# Fitting a minibinder to a DUF2283 protein

How does a small protein grip a surface that mixes acidic side chains with nonpolar ones? Carboxylates need water or polar partners, while nonpolar groups gain from burial. Here that surface belongs to a DUF2283 domain-containing protein from the TACK group.

Target sequence: MKKVLEKLEKKYKLKLPRKVITVDYGDDVGDLFIRFKHAKHIEGEPTEDGKIILHYDEKENIAAIEILDITAI

Starting minibinder, 92 residues: SDPPSEPSRRLRALKRAVKAMLAEAGDDAPVRRALAKLRWNVGMELAKVERGESFDRAFVESLFAEARREHPGRARLLSRFEAESLAILEAN

The predicted pose of the binder on its target:
């Protein structure tokens, strides 16, 4: 997991939380969901290439990332 | 878990269709971003339906209207994706 987060930070110029609560793989569409906190997600922002969705909480902190295309890693 | 409700089944069908649309879009970043926003909205609507709330298909119309305004050269493709999305949500 640490290597995946480091690759995402470098590729998308992000600062991601260090603690991961859950990692979920969606069997139906093959997406990967990495949760950093149990906050309510109030905003979803796609990356410029549209391969990842950044989930933000009400304090504008990243609460989760959703990987739509595995080639982003 | 319990069988999915009819709105949940339609939203999950749309989720699968968005994956296919993303594959068709390839590396067309503006189209991918619009489809990613659609995917995010489907997730939010699924959460509402799981709470027993209804969903409103208006998010589809609003999203694609904005995407066409920002990228008029892609209007034909975006309109086809919108029509496909609405058809899935209204299927009987």
């Amino acid at each position: 997991m640490k290597k995946v987060l480091e690759k995402l930070e470098k590729k998308y110029k992000l600062k991601l939380p260090r603690k991961v609560i859950t990692v979920d793989y969606g069997d139906d569409v093959g997406d990967l969901f990495i949760r950093f906190k149990h906050a309510k997600h109030i905003e979803g922002e796609p990356t410029e290439d549209g391969k990842i969705i950044l989930h933000y909480d009400e304090k504008e902190n990243i609460a989760a990332i959703e990987i739509l295309d595995i080639t982003a890693i | 878990s319990d069988p999915p409700s009819e709105p949940s089944r339609r939203l999950r069908a749309l989720k699968r269709a968005v994956k296919a649309m993303l594959a068709e879009a390839g590396d067309d970043a503006p189209v991918r971003r619009a489809l990613a926003k659609l995917r995010w909205n489907v997730g939010m609507e699924l959460a509402k339906v799981e709470r027993g709330e209804s969903f409103d298909r208006a998010f589809v119309e609003s999203l694609f209207a904005e995407a066409r305004r920002e990228h008029p050269g892609r209007a034909r493709l975006l309109s086809r994706f919108e029509a496909e999305s609405l058809a899935i949500l209204e299927a009987n």

All structures and binding outcomes here are computed, not measured. Every mutation is made in the binder, on the running best.

## Trial 1

Problem: In helix 2, Ala36 touches target Pro46 and Ile53, and Lys37 touches Pro46. Does serine in place of Ala36, with arginine in place of Lys37, strengthen or weaken the complex?

Solution: It is predicted to weaken it greatly. No reliable binding mode emerges, and neither mutation can be blamed alone.

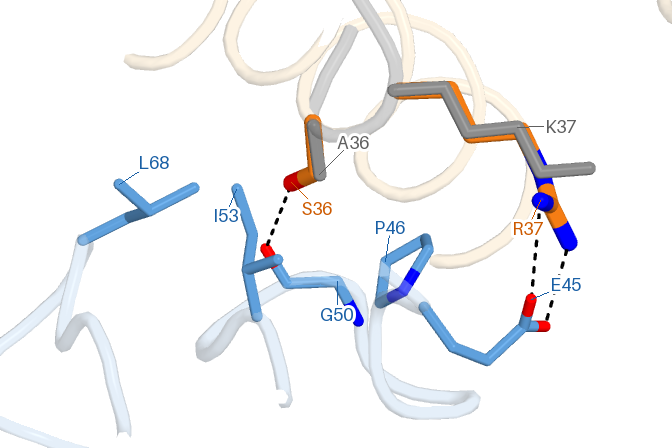
Ser36 and Arg37 (orange) replace the old side chains (gray) near target Pro46 and Ile53 (blue). Here and below, any dashes link polar atoms that lie close in one sampled model; some don't hold up in repeat predictions, and the text doesn't count them.

## Trial 2

Problem: In helix 2, Arg33 touches target Pro46 and Glu48, while Trp40 covers target Ile42, Glu43, Gly44, Ile53 and His55. Would phenylalanine in place of each mature affinity?

Solution: Yes, predicted affinity rises, and both are kept. Binder Phe33 meets target Pro46 and Thr47, and Phe40 retains tryptophan's partners. Phenyl rings may suit these partly nonpolar patches, though either mutation could supply the gain.

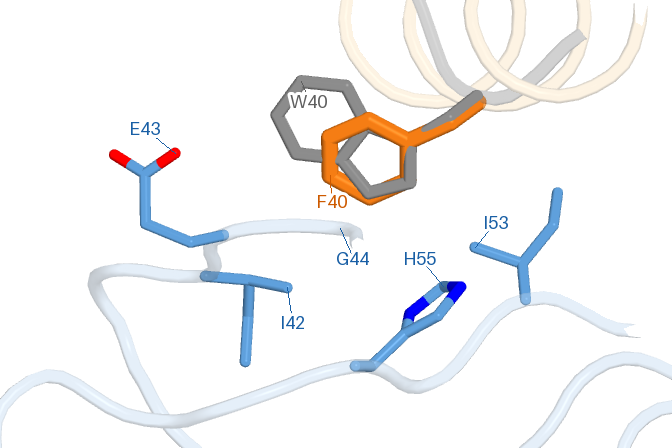
Phenylalanine replaces Trp40 near target Ile42, Ile53 and His55.

## Trial 3

Problem: Lys37 rests on target Pro46, and Phe40 on the patch around target Ile53. Would a variant with leucine in place of each outcompete the running best?

Solution: No, it is expected to lose heavily, with no dependable placement. Leucine may cover the patch less well than a flat ring, or the lysine may be missed.

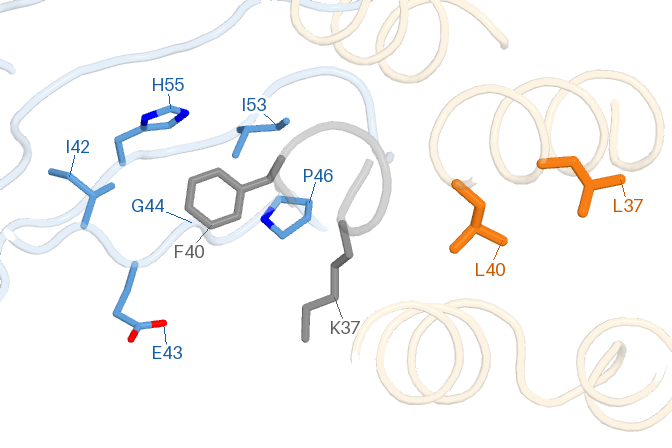
Leu37 and Leu40, overlaid on the earlier pose, near target Pro46, Ile53 and His55.

## Trial 4

Problem: In helix 1, Lys15 pairs with target Asp28, Lys19 hydrogen-bonds to target Val29's backbone, and both touch Val29. Does tyrosine in place of Lys15, with arginine in place of Lys19, make a better binder?

Solution: No, the prediction is a far poorer binder. Its placement is too uncertain for contacts to explain why.

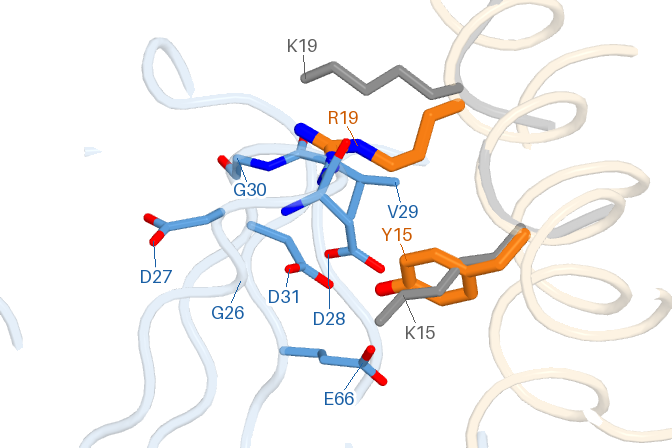
Tyr15 and Arg19, overlaid on the earlier pose, near target Asp28 and Val29.

## Trial 5

Problem: Lys15 still contacts target Asp28 and Val29. Does isoleucine in place of Lys15 strengthen or weaken the complex?

Solution: Neither, as modelled, so lysine stays. Ile15 touches Val29 but loses the Asp28 salt bridge, suggesting that this bridge adds little.

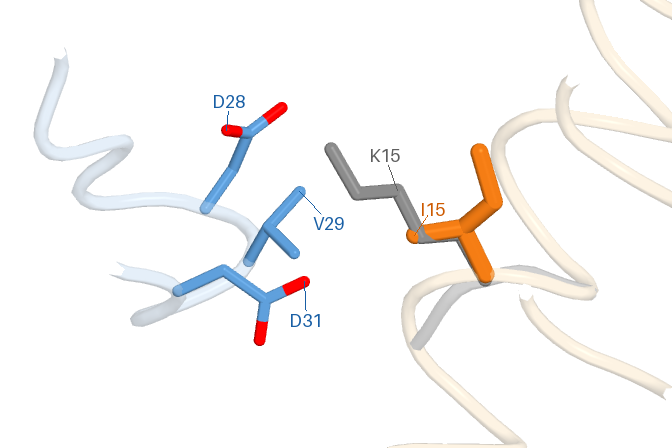
Isoleucine replaces Lys15 near target Asp28, Val29 and Asp31.

## Trial 6

Problem: Binder Phe33 touches target Pro46 and Thr47, and Ala36 touches target Pro46 and Ile53. Would arginine in place of Phe33, with leucine in place of Ala36, mature affinity?

Solution: No, computed affinity erodes sharply, and no convincing complex forms. Losing the ring, crowding position 36, or both could be responsible.

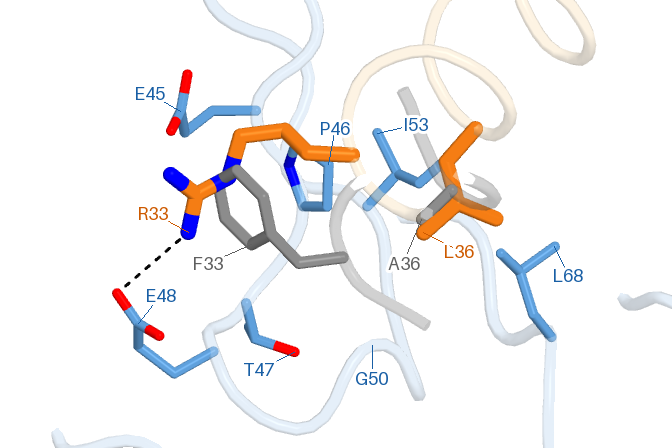
Arg33 and Leu36 near target Pro46, Thr47 and Ile53.

## Trial 7

Problem: Would leucine in place of Ala36 alone, against target Pro46 and Ile53, outcompete the running best?

Solution: No, it is predicted to lose badly. This mutation suffices to leave the docking uncertain, probably because the helix lies too close to the target to accommodate leucine.

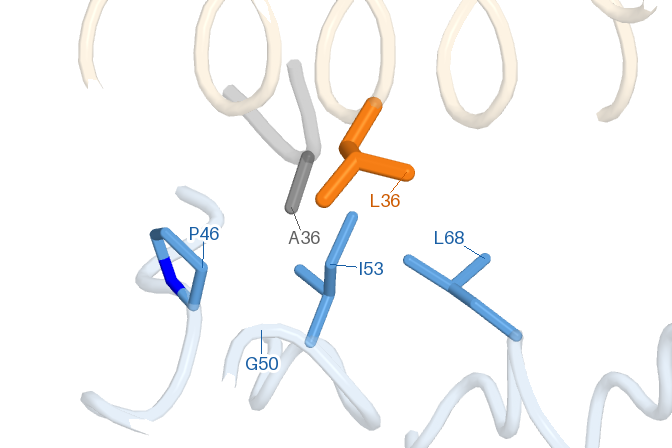
Leucine replaces Ala36 near target Pro46, Ile53 and Leu68.

## Trial 8

Problem: Ala36 and Lys37 share target Pro46, and the alanine also reaches target Ile53. Does tyrosine in place of Ala36, with valine in place of Lys37, make a better binder?

Solution: No, it is computed to be much poorer, without a trustworthy orientation. Crowding by tyrosine is plausible, though valine also suits helices poorly.

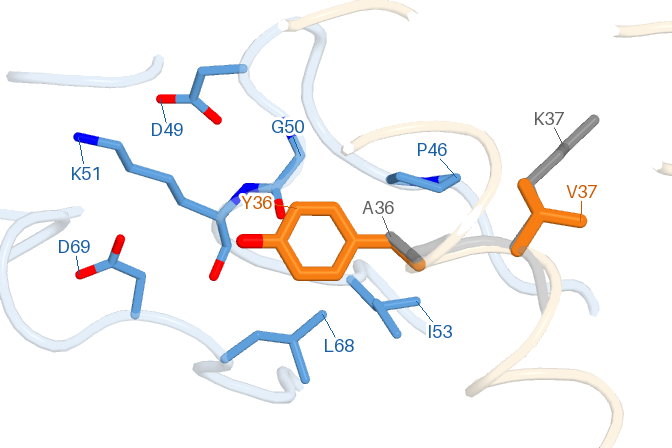
Tyr36 and Val37, overlaid on the earlier pose, near target Pro46 and Ile53.

## Trial 9

Problem: In helix 2, Ala29 grazes target Glu48 and Asp49, while Phe40 covers the patch including target Ile42, Ile53 and His55. Does leucine in place of Ala29, with arginine in place of Phe40, strengthen or weaken the complex?

Solution: It greatly weakens the modelled complex. Leu29 touches Asp49. Arg40 contacts target Gly44 and Pro46, hydrogen-bonding to the glycine's backbone, but leaves both isoleucines and the histidine. That bond probably cannot repay the lost packing.

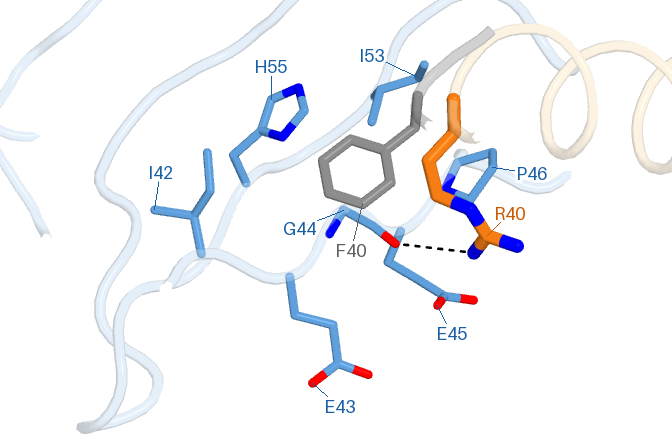
Arginine replaces Phe40 near target Gly44, Pro46 and Ile53.

## Trial 10

Problem: Gly43, in helix 2, makes no lasting target contact. Would alanine in place of Gly43 mature affinity?

Solution: Yes, predicted affinity improves, and Ala43 is kept. It makes no lasting contact either, but binder Asp2 and Pro3 now engage target Arg35, and binder Pro7 meets target Asp24. Alanine may act indirectly by steadying the helix.

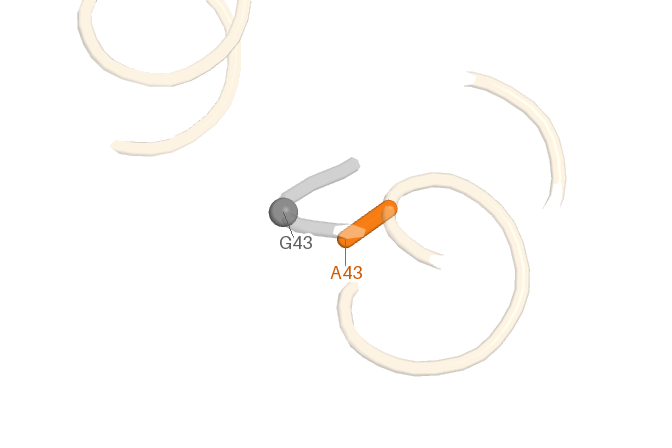
Alanine replaces Gly43, with no target residue close enough to draw.

## Trial 11

Problem: Asp2, in the N-terminal loop, pairs with target Arg35, and Lys15 now pairs with target Asp31 and Glu66. Would phenylalanine in place of Asp2, with tyrosine in place of Lys15, outcompete the running best?

Solution: No, it is expected to lose. Phe2 finds no steady partner, while Tyr15 touches target Val29 and hydrogen-bonds to Glu66. Lost salt bridges and a loosened binder loop may explain the decline.

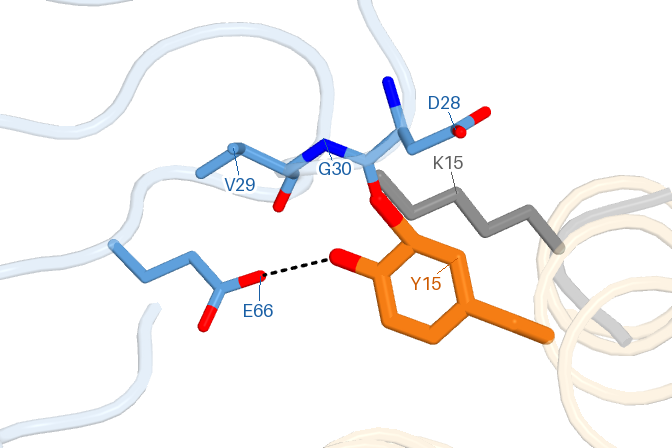
Tyrosine replaces Lys15 near target Val29 and Glu66, with the old binder overlaid on the new pose.

## Trial 12

Problem: In that loop, Pro3's backbone hydrogen-bonds to target Arg35, and Glu6 brushes target Asp24. Does phenylalanine in place of Pro3, with arginine in place of Glu6, make a better binder?

Solution: Yes, by prediction, and both carry forward. Phe3 keeps the backbone bond and nestles against target Phe33, His55 and Glu66, while binder Ser5 gains hydrogen bonds to target Thr22 and Arg35. Arg6 only skims Asp24, so the ring seems the likelier contributor, although neither mutation is tested alone.

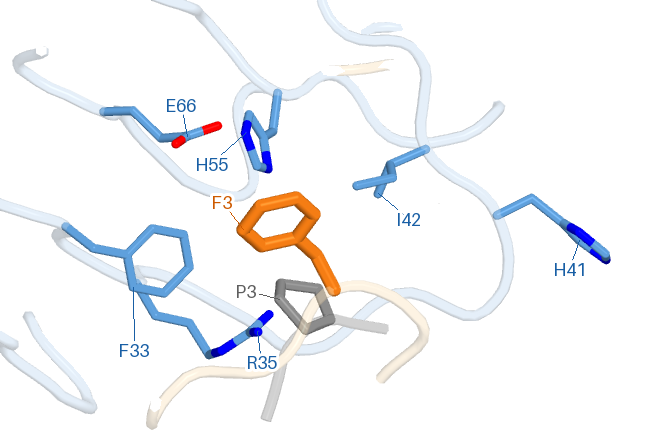
Phenylalanine replaces Pro3 near target Phe33, Arg35, His55 and Glu66.

## Trial 13

Problem: Binder Phe33 lies against target Pro46 and Thr47, and Phe40 against the patch including target Ile42. Does arginine in place of Phe33, with tryptophan in place of Phe40, strengthen or weaken the complex?

Solution: It is predicted to weaken it severely. Arg33 hydrogen-bonds to target Glu48's backbone but leaves Pro46, and Trp40 loses Ile42. The binder shifts, and its Phe3 parts from target Phe33, Arg35 and His55, suggesting that the loop's grip depends on how helix 2 sits.

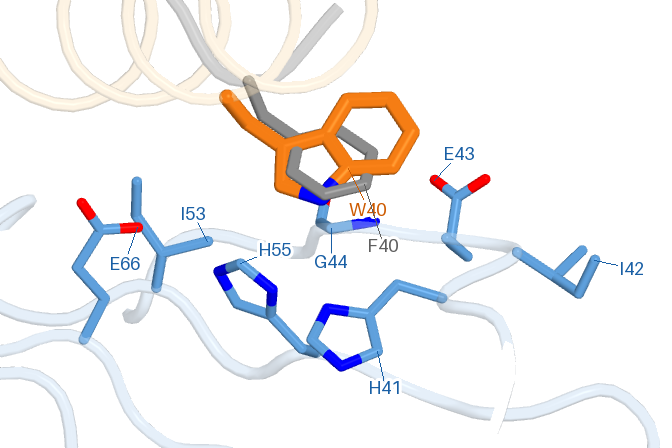
Tryptophan replaces Phe40 near target Ile42, Ile53 and His55.

## Trial 14

Problem: In the loop, Ser1 grazes target Ala39, and Ser5 hydrogen-bonds to target Thr22 and Arg35. Would valine in place of Ser1, with tryptophan in place of Ser5, mature affinity?

Solution: No, computed affinity falls steeply. Neither new residue holds a target contact. Losing Ser5's hydrogen bonds is a likely cause, though valine's share is unknown.

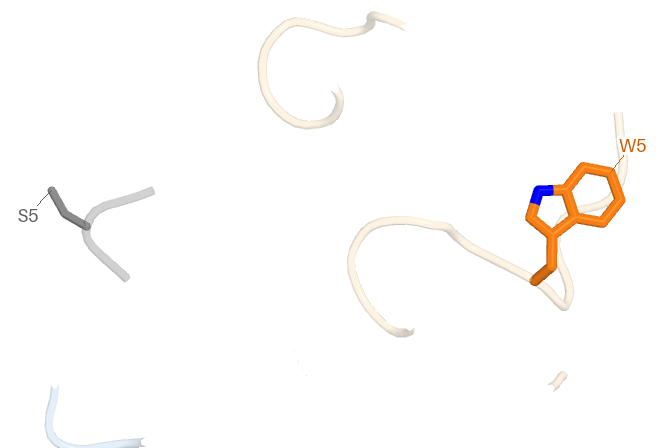
Tryptophan replaces Ser5, with the old binder overlaid on the new pose and no target residue near enough to draw.

## Trial 15

Problem: Ala36 touches target Pro46 and Ile53, while Arg76, in helix 4, has no steady target partner. Would leucine in place of Ala36, with glutamate in place of Arg76, outcompete the running best?

Solution: No, it is expected to lose by a wide margin, and its placement is unreliable. Leucine probably crowds the interface, as in trial 7.

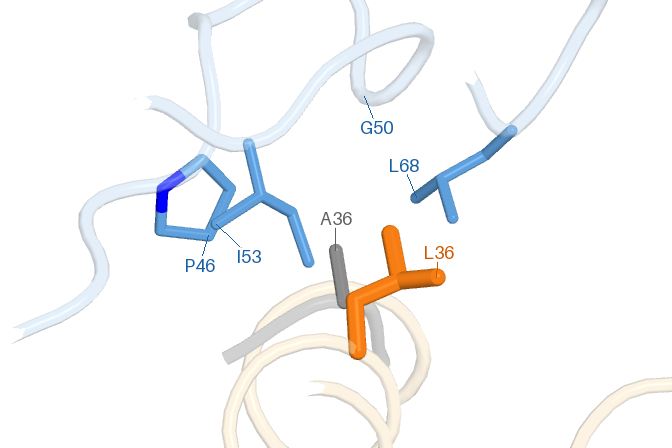
Leucine replaces Ala36 near target Pro46, Gly50 and Ile53.

## Trial 16

Problem: Phe3 engages target Phe33, Arg35, His55 and Glu66, while Ala43 has no lasting target contact. Does proline in place of Phe3, with glycine in place of Ala43, make a better binder?

Solution: No, it is modelled as far poorer. The binder shifts, neither new residue holds the target, and binder Ser5 loses its hydrogen bonds. Ring packing and helix stability may both be missed.

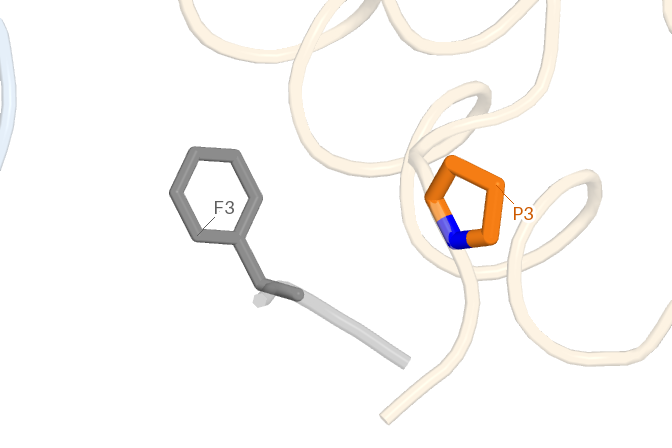
Proline replaces Phe3, with the old binder overlaid on the new pose and no target residue near enough to draw.

## The final design

The overall best comes from trial 12 and is predicted to bind far better than the start, with a confidently modelled interface. Its new residues are Phe3, Arg6, Phe33, Phe40 and Ala43.

Final sequence: SDFPSRPSRRLRALKRAVKAMLAEAGDDAPVRFALAKLRFNVAMELAKVERGESFDRAFVESLFAEARREHPGRARLLSRFEAESLAILEAN

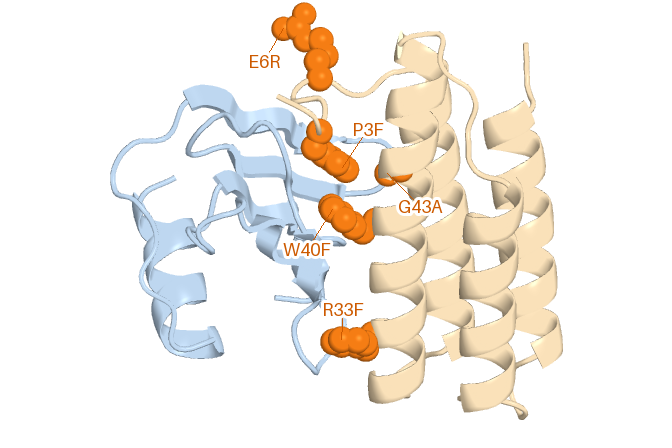
The final complex, with the target pale blue, the binder pale orange and the changed side chains as orange spheres.

## What this target wants

On binder helix 2, the predictions favor phenylalanines at 33 and 40 as a pair, covering target Pro46 and the patch of Ile42, Ile53 and His55. They favor a small alanine between them at 36, and a helix-friendly alanine at 43.

In the binder's loop, they favor an aromatic ring at 3, against target Phe33 and His55, and a small hydrogen-bonding residue at 5. Binder Lys15, Arg16, Lys37 and Arg39 pair with target Asp31, Asp28, Glu45 and Glu66 respectively, although no trial shows any one bridge to be essential.

The clearest thing to avoid is bulk at 36, where leucine alone sharply lowers predicted binding. Variants that replace Phe3, Ser5, Lys19, Phe33, Lys37 or Phe40, or put tyrosine at 15, also fare worse, but always carry a second mutation, so those cautions are less certain.